A binder at this site had to cover a chemically mixed surface: a strand with backbone groups open to hydrogen bonding, an acidic loop, and a patch of aromatic and aliphatic side chains beside the end of a helix. The target was an anti-sigma factor antagonist from Ectothiorhodospiraceae, and the binder a nanobody, numbered sequentially here and not by an antibody scheme. All structures and binding changes came from a prediction model's assessment of each variant, not from measurement.

Target sequence: MPLTTSYSDEDGELIIRISGQFDFGLHRDFRDAYRNATGVRRFVVDLADTEYMDSSALGMLLLLREHAESHSSQVELRNVSGELERILRIANFHQLFPMRN

Starting nanobody: QVQLQESGGGLVQAGGSLRLSCAASGRTDILKVMGWFRQAPGKEREFVAAVFWSSDFRYYADSVKGRFTISRDNAKNTVFLQMNSLKPEDTAVYYCAGSPKRTFSPGPESYAYWGKGTQVTVSS

Here is the predicted structure of the unmutated complex.
């Protein structure tokens, strides 16, 4: 499953886990994952199993941030490693999203 | 042992409203998530909406967002589905489902307990 959605009741977190390619092919599933939920304290994009990320993925993260801001929710990137962290830092996304392990 | 009983189904004209109820009984203390699913003749069971007993989290299928509202009454161990602006394509047997897991995913495989269903028929 290239994208899975789950909710953690303990932390109020909606977790969107990306496996493999994070690119435009996921745009509908990514959007639906967050717009169909209410009562979310924090959206988490979990990149532990993400192998690749392109500029469309960056755009999708920005749309999620806009959505979260309009709903008084937070967004966090989790398990960012190696090349993905480098890409995100070059794009200055570390200034826009907390990045946690 | 958990038992789920739906009620409130029936025949309604397009544009109308119905409110479904699902009463949970037995060992209801183990239930964490409640959901509604529906199945039209010849189609697979599809997710409609879900809610946790312990939080404000709600999740809706695209096809019902904005028209249906899931809610709960913890004191009565009952969940509700308020269905507004009903369309003929909403015609289905509606099932209440429950899960003991503290995490939610929208697939029917995530739910361990199921009611017997209640028929909703929307005429044009």
């Amino acid at each position: 499953m290239p994208l899975t959605t789950s909710y953690s009741d303990e932390d109020g977190e909606l977790i969107i886990r990306i496996s493999g390619q994070f690119d435009f092919g996921l745009h509908r599933d990514f959007r639906d994952a967050y717009r169909n939920a209410t009562g979310v304290r924090r959206f988490v994009v979990d990149l532990a199993d993400t192998e690749y990320m392109d500029s469309s993925a960056l755009g999708m993260l920005l749309l999620l941030r806009e959505h979260a801001e309009s709903h008084s929710s937070q967004v966090e990137l989790r398990n960012v490693s190696g090349e993905l962290e480098r890409i995100l830092r070059i794009a200055n996304f570390h200034q826009l999203f907390p990045m946690r392990n | 042992q958990v038992q789920l009983q739906e009620s409130g189904g029936g025949l309604v004209q397009a544009g109308g409203s119905l409110r479904l109820s699902c009463a949970a009984s037995g060992r209801t203390d183990i239930l964490k998530v409640m959901g509604w699913f529906r199945q039209a003749p010849g189609k697979e069971r599809e997710f409609v909406a879900a809610v946790f007993w312990s939080s404000d989290f709600r999740y809706y299928a695209d096809s019902v967002k904005g028209r249906f509202t899931i809610s709960r009454d913890n004191a009565k161990n009952t969940v509700f589905l308020q269905m507004n602006s009903l369309k003929p394509e909403d015609t289905a047997v509606y099932y209440c489902a429950g899960s003991p897991k503290r995490t939610f995913s929208p697939g029917p495989e995530s739910y361990a307990y199921w009611g017997k269903g209640t028929q909703v028929t929307v005429s044009s």

At the outset, the binder's CDR2 placed Phe52 against target Tyr7 and Asp9, and Phe57 against target Tyr7, Leu14, Ala37 and Val40. Binder Ser54 and Ser55 hydrogen-bonded to target Asp9. Backbone hydrogen bonds joined binder Arg58, Tyr60, Arg102 and Phe104 to target Thr38, Asn36, Asp9 and Tyr7, respectively. Each step made one substitution in the parent, meaning the best design up to then.

## Step 1: p.Phe104Ile

Our model estimated that p.Phe104Ile, in CDR3, greatly diminished binding. The phenylalanine had rested on target Tyr7 while the two backbones hydrogen-bonded. With isoleucine, the binder could not be placed reliably, suggesting that a branched aliphatic group was a poor replacement for a flat ring.

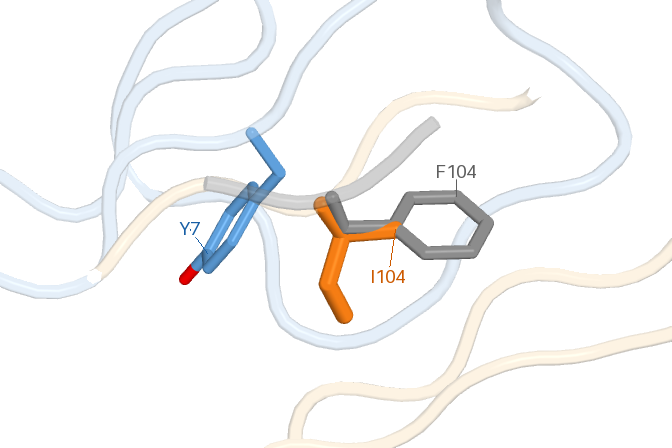
Binder p.Phe104Ile near target Tyr7, with the old side chain gray, the new one orange and target residues blue. Only one of the repeated predictions is pictured each time, with dashes for its possible hydrogen bonds; the text counts only contacts that most of the models share.

## Step 2: p.Ser105Thr

The p.Ser105Thr variant's predicted affinity rose above the parent's, and it became the new parent. This CDR3 serine had only grazed target Thr5 and Ser6, whereas threonine packed against Ser6, plausibly through its extra methyl group. Binder Arg102 also gained contact with target Glu10.

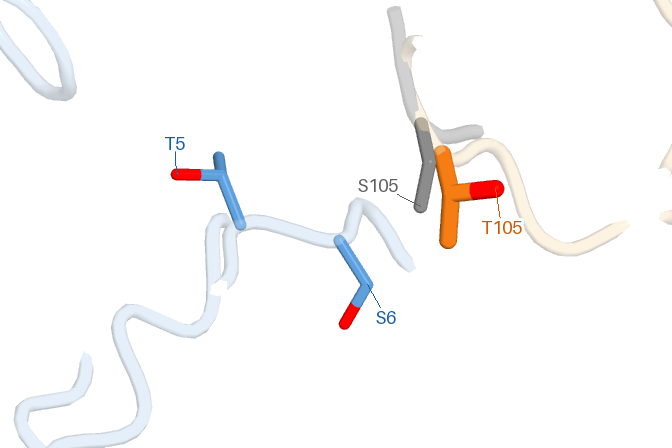
Binder p.Ser105Thr beside target Thr5 and Ser6.

## Step 3: p.Tyr59Ile

After p.Tyr59Ile, the computed affinity was much lower. The CDR2 tyrosine had spanned target Thr5, Asn36 and Ala37, but isoleucine reached only Ala37, apparently too short to bridge strand and helix. Binder Tyr60 also lost a hydrogen bond to target Asn36, and binder Arg102 its packing on target Glu10.

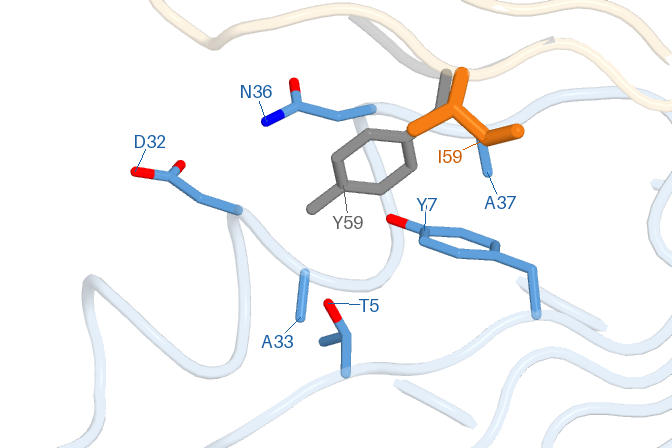
Binder p.Tyr59Ile with target Thr5, Tyr7, Asp32, Ala33, Asn36 and Ala37.

## Step 4: p.Phe57Val

The p.Phe57Val variant showed sharply reduced binding in the model. Phenylalanine had occupied the hydrophobic patch formed by target Tyr7, Leu14, Ala37 and Val40. Valine, though also nonpolar, was probably too small to fill it, and no dependable complex emerged.

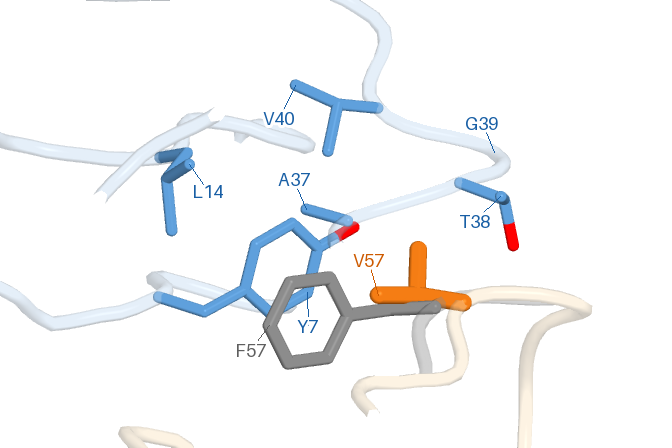
Binder p.Phe57Val with target Tyr7, Leu14, Ala37, Thr38, Gly39 and Val40.

## Step 5: p.Phe57Tyr

Our model estimated that p.Phe57Tyr severely weakened binding. Tyrosine kept the ring that had lain against target Tyr7, Leu14, Ala37 and Val40, yet the binder's position became uncertain. The added hydroxyl may have lacked room or a polar partner.

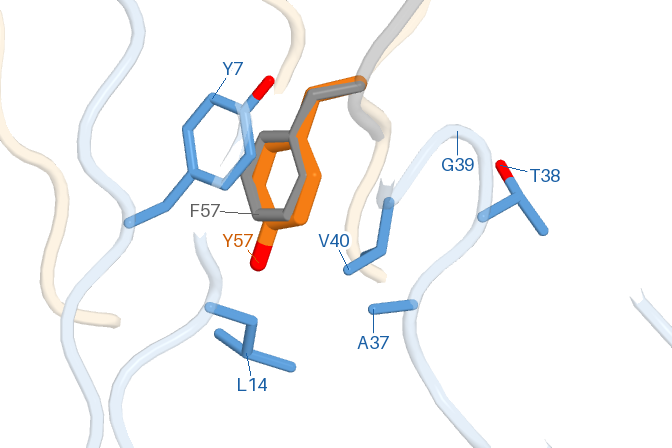
Binder p.Phe57Tyr with target Tyr7, Leu14, Ala37, Thr38, Gly39 and Val40.

## Step 6: p.Phe57Glu

The p.Phe57Glu variant's predicted affinity sank far below the parent's, and its binding mode was unresolved. Replacing the ring with a carboxylate would forfeit hydrophobic packing and bring a charge to a nonpolar patch, not far from the target's acidic loop.

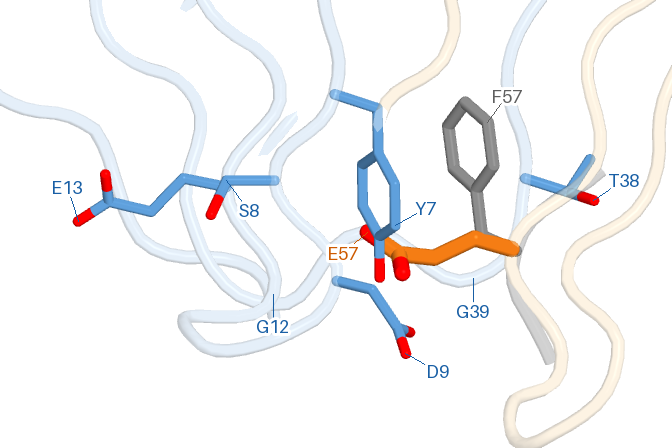
Binder p.Phe57Glu, overlaid on the parent's pose, with target Tyr7, Ser8, Asp9, Gly12, Glu13, Thr38 and Gly39.

## Step 7: p.Arg102Tyr

After p.Arg102Tyr, the modelled affinity was lower. Tyrosine preserved the backbone hydrogen bond to target Asp9 and the packing on target Glu10, but not arginine's salt bridges to both, so the positive charge likely mattered. Binder Tyr59 also lost contact with target Thr5, and binder Tyr60 a hydrogen bond to target Asn36.

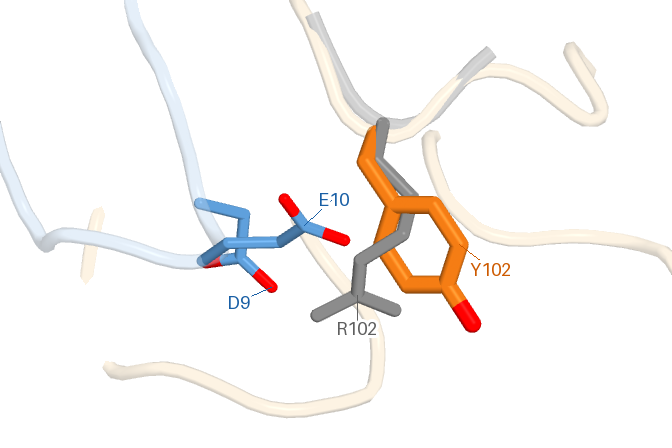
Binder p.Arg102Tyr beside target Asp9 and Glu10.

## Step 8: p.Phe104Arg

The p.Phe104Arg variant showed greatly reduced predicted binding. Arginine can stack on aromatic rings, but here it yielded no credible arrangement of the two proteins. A flexible, charged chain seemed unable to reproduce phenylalanine's fit against target Tyr7.

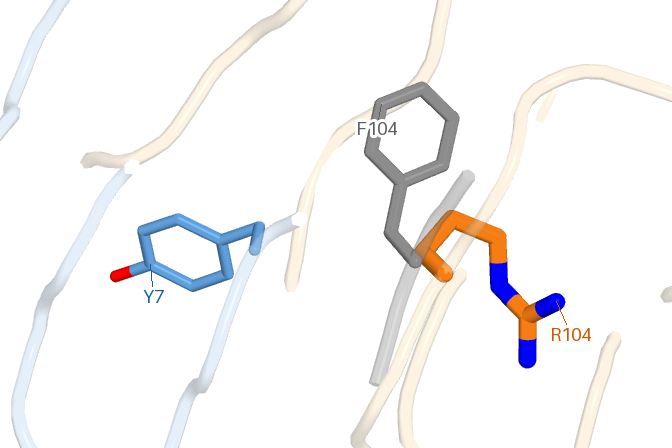
Binder p.Phe104Arg near target Tyr7.

## Step 9: p.Phe104Leu

Our model estimated that p.Phe104Leu diminished binding, though less than isoleucine or arginine had. Leucine kept the backbone hydrogen bond to target Tyr7 but no longer packed on it, and binder Tyr59 lost target Thr5. Branching at the same carbon as phenylalanine may have made it the closer mimic.

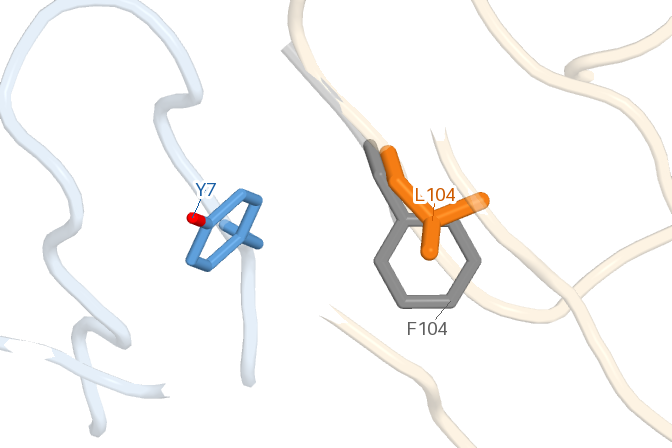
Binder p.Phe104Leu near target Tyr7.

## Step 10: p.Ser99Asp

The p.Ser99Asp variant's computed affinity exceeded the parent's, and the substitution was carried forward. Neither residue at this CDR3 position touched the target consistently, and binder Phe57 lost its contact with target Ala37. The contacts did not explain the gain; an effect on loop shape was one possibility.

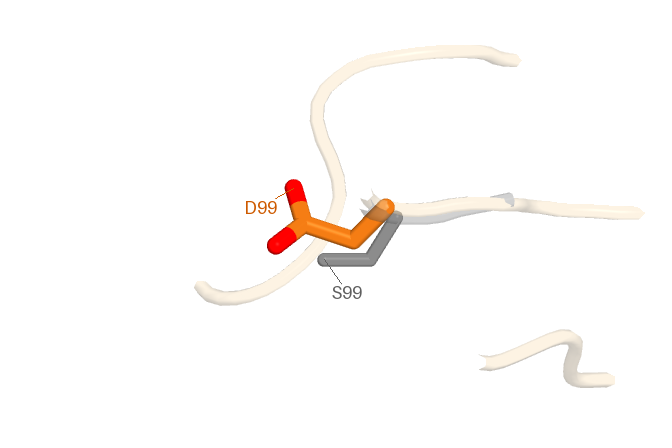
Binder p.Ser99Asp, with no target residue close enough to be drawn.

## Step 11: p.Thr103Met

After p.Thr103Met, the predicted affinity was higher, and this variant became the parent. Threonine had only brushed target Tyr7 and Ser8, while methionine packed against both. Its longer, flexible side chain presumably let CDR3 cover more of the strand.

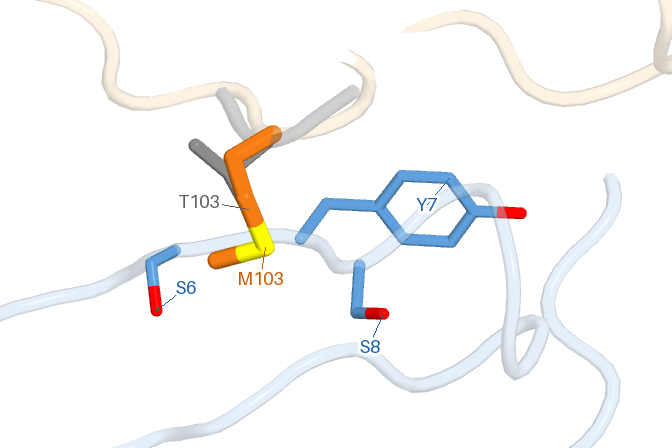
Binder p.Thr103Met beside target Ser6, Tyr7 and Ser8.

## Step 12: p.Ser55Met

The p.Ser55Met variant showed much weaker modelled binding and could not be positioned with confidence. The CDR2 serine had hydrogen-bonded to target Asp9. Methionine had no hydroxyl to offer the carboxylate, and its bulk may also have crowded the loop.

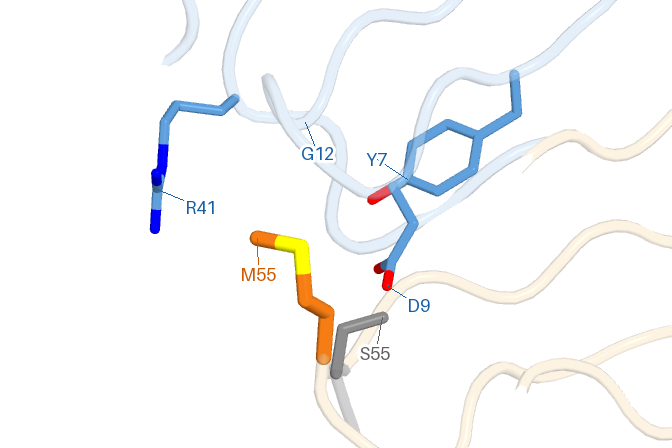
Binder p.Ser55Met with target Tyr7, Asp9, Gly12 and Arg41.

## Step 13: p.Phe104Ala

Our model estimated that p.Phe104Ala cut binding steeply. The backbone hydrogen bond to target Tyr7 survived, but the packing vanished, again pointing to the ring's importance. Binder Tyr59 lost target Thr5, and binder Tyr60 a hydrogen bond to target Asn36. Contacts gained by binder Phe57 with target Ala37, and by binder Lys65 with the backbone of target Arg35, did not compensate.

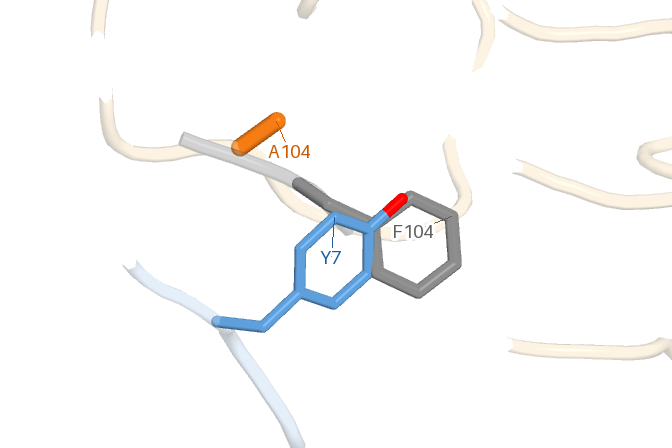
Binder p.Phe104Ala near target Tyr7.

## Step 14: p.Phe57Val

Retested in the updated parent, p.Phe57Val left the predicted affinity far lower. Phenylalanine now touched target Tyr7, Leu14 and Val40, and valine again gave no trustworthy complex. The CDR3 gains had apparently not relieved the need to fill this patch.

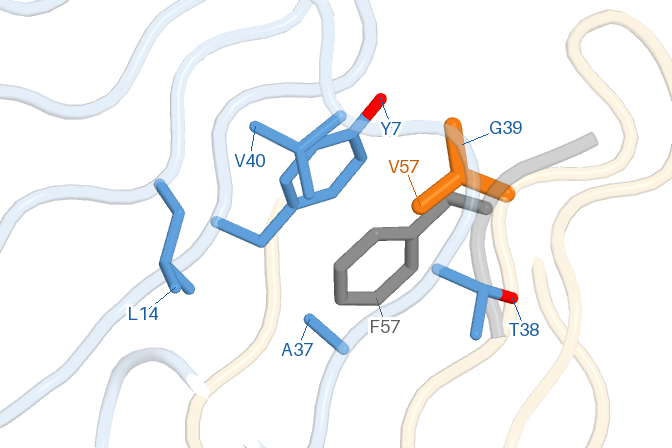
Binder p.Phe57Val with target Tyr7, Leu14, Ala37, Thr38, Gly39 and Val40.

## Step 15: p.Pro106Gly

After p.Pro106Gly, the computed affinity was much lower. Proline had made only glancing contact with target Thr5, and glycine made no stable contact. Yet binder Tyr59, Asp62 and Thr105 lost their packing on target Thr5, Asp32 and Ser6, respectively. Proline's rigidity had probably helped hold CDR3 in shape.

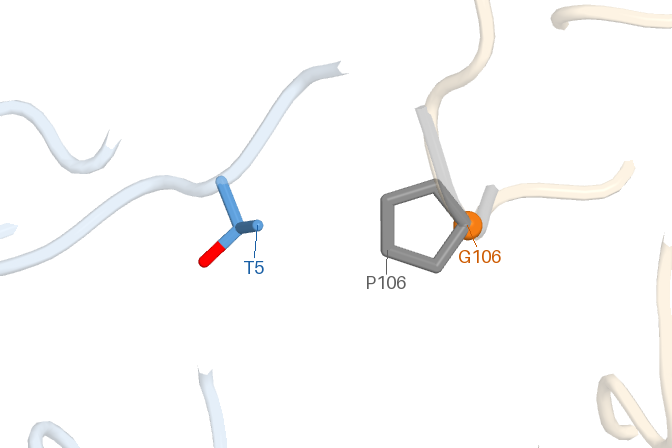
Binder p.Pro106Gly near target Thr5.

## Step 16: p.Phe104Ile

Tried again, p.Phe104Ile showed heavily reduced predicted binding. Phenylalanine's packing and backbone hydrogen bond with target Tyr7 once more gave way to an uncertain placement, even with binder Met103 and Thr105 on either side.

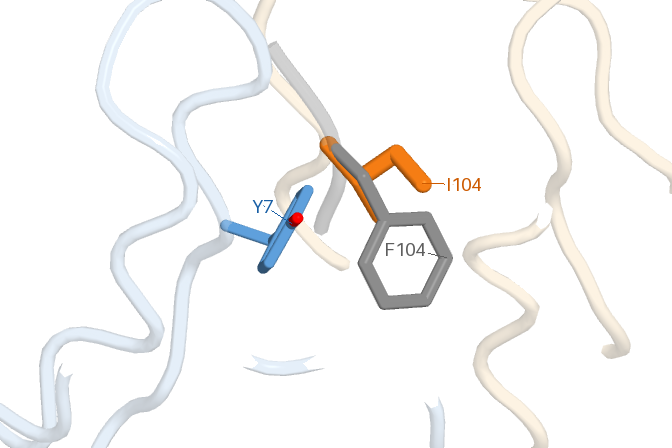
Binder p.Phe104Ile near target Tyr7.

## The resulting design

The best design combined p.Ser99Asp, p.Thr103Met and p.Ser105Thr, all in CDR3. It was predicted to bind far better than the starting nanobody, with a confidently modelled interface.

Final sequence: QVQLQESGGGLVQAGGSLRLSCAASGRTDILKVMGWFRQAPGKEREFVAAVFWSSDFRYYADSVKGRFTISRDNAKNTVFLQMNSLKPEDTAVYYCAGDPKRMFTPGPESYAYWGKGTQVTVSS

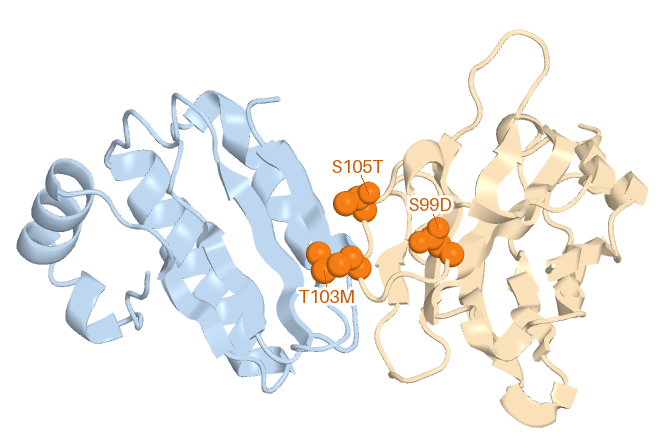
The whole final complex, with the target pale blue, the binder pale orange and side chains that differ from the start as orange spheres.

## What the target wanted

The predictions favored phenylalanine at binder positions 57 and 104, both against target Tyr7, with Phe57 also reaching target Leu14 and Val40. Binder Tyr59 supplied the span from the target's strand to its helix. At the acidic loop around target Asp9, they favored a small hydrogen-bond donor at binder position 55 and a positive charge at 102. Backbone hydrogen bonds from binder positions 58, 60, 102 and 104 were present in both the starting and final designs.

The modelled gains came from fuller packing along target Ser6 to Ser8, through binder Thr105 and Met103, and from binder Asp99 for reasons that remained unclear. The predictions argued against aliphatic or charged replacements for either phenylalanine, an added hydroxyl at binder position 57, a shorter side chain at 59, a bulky nonpolar one at 55, loss of the charge at 102, and glycine in place of Pro106.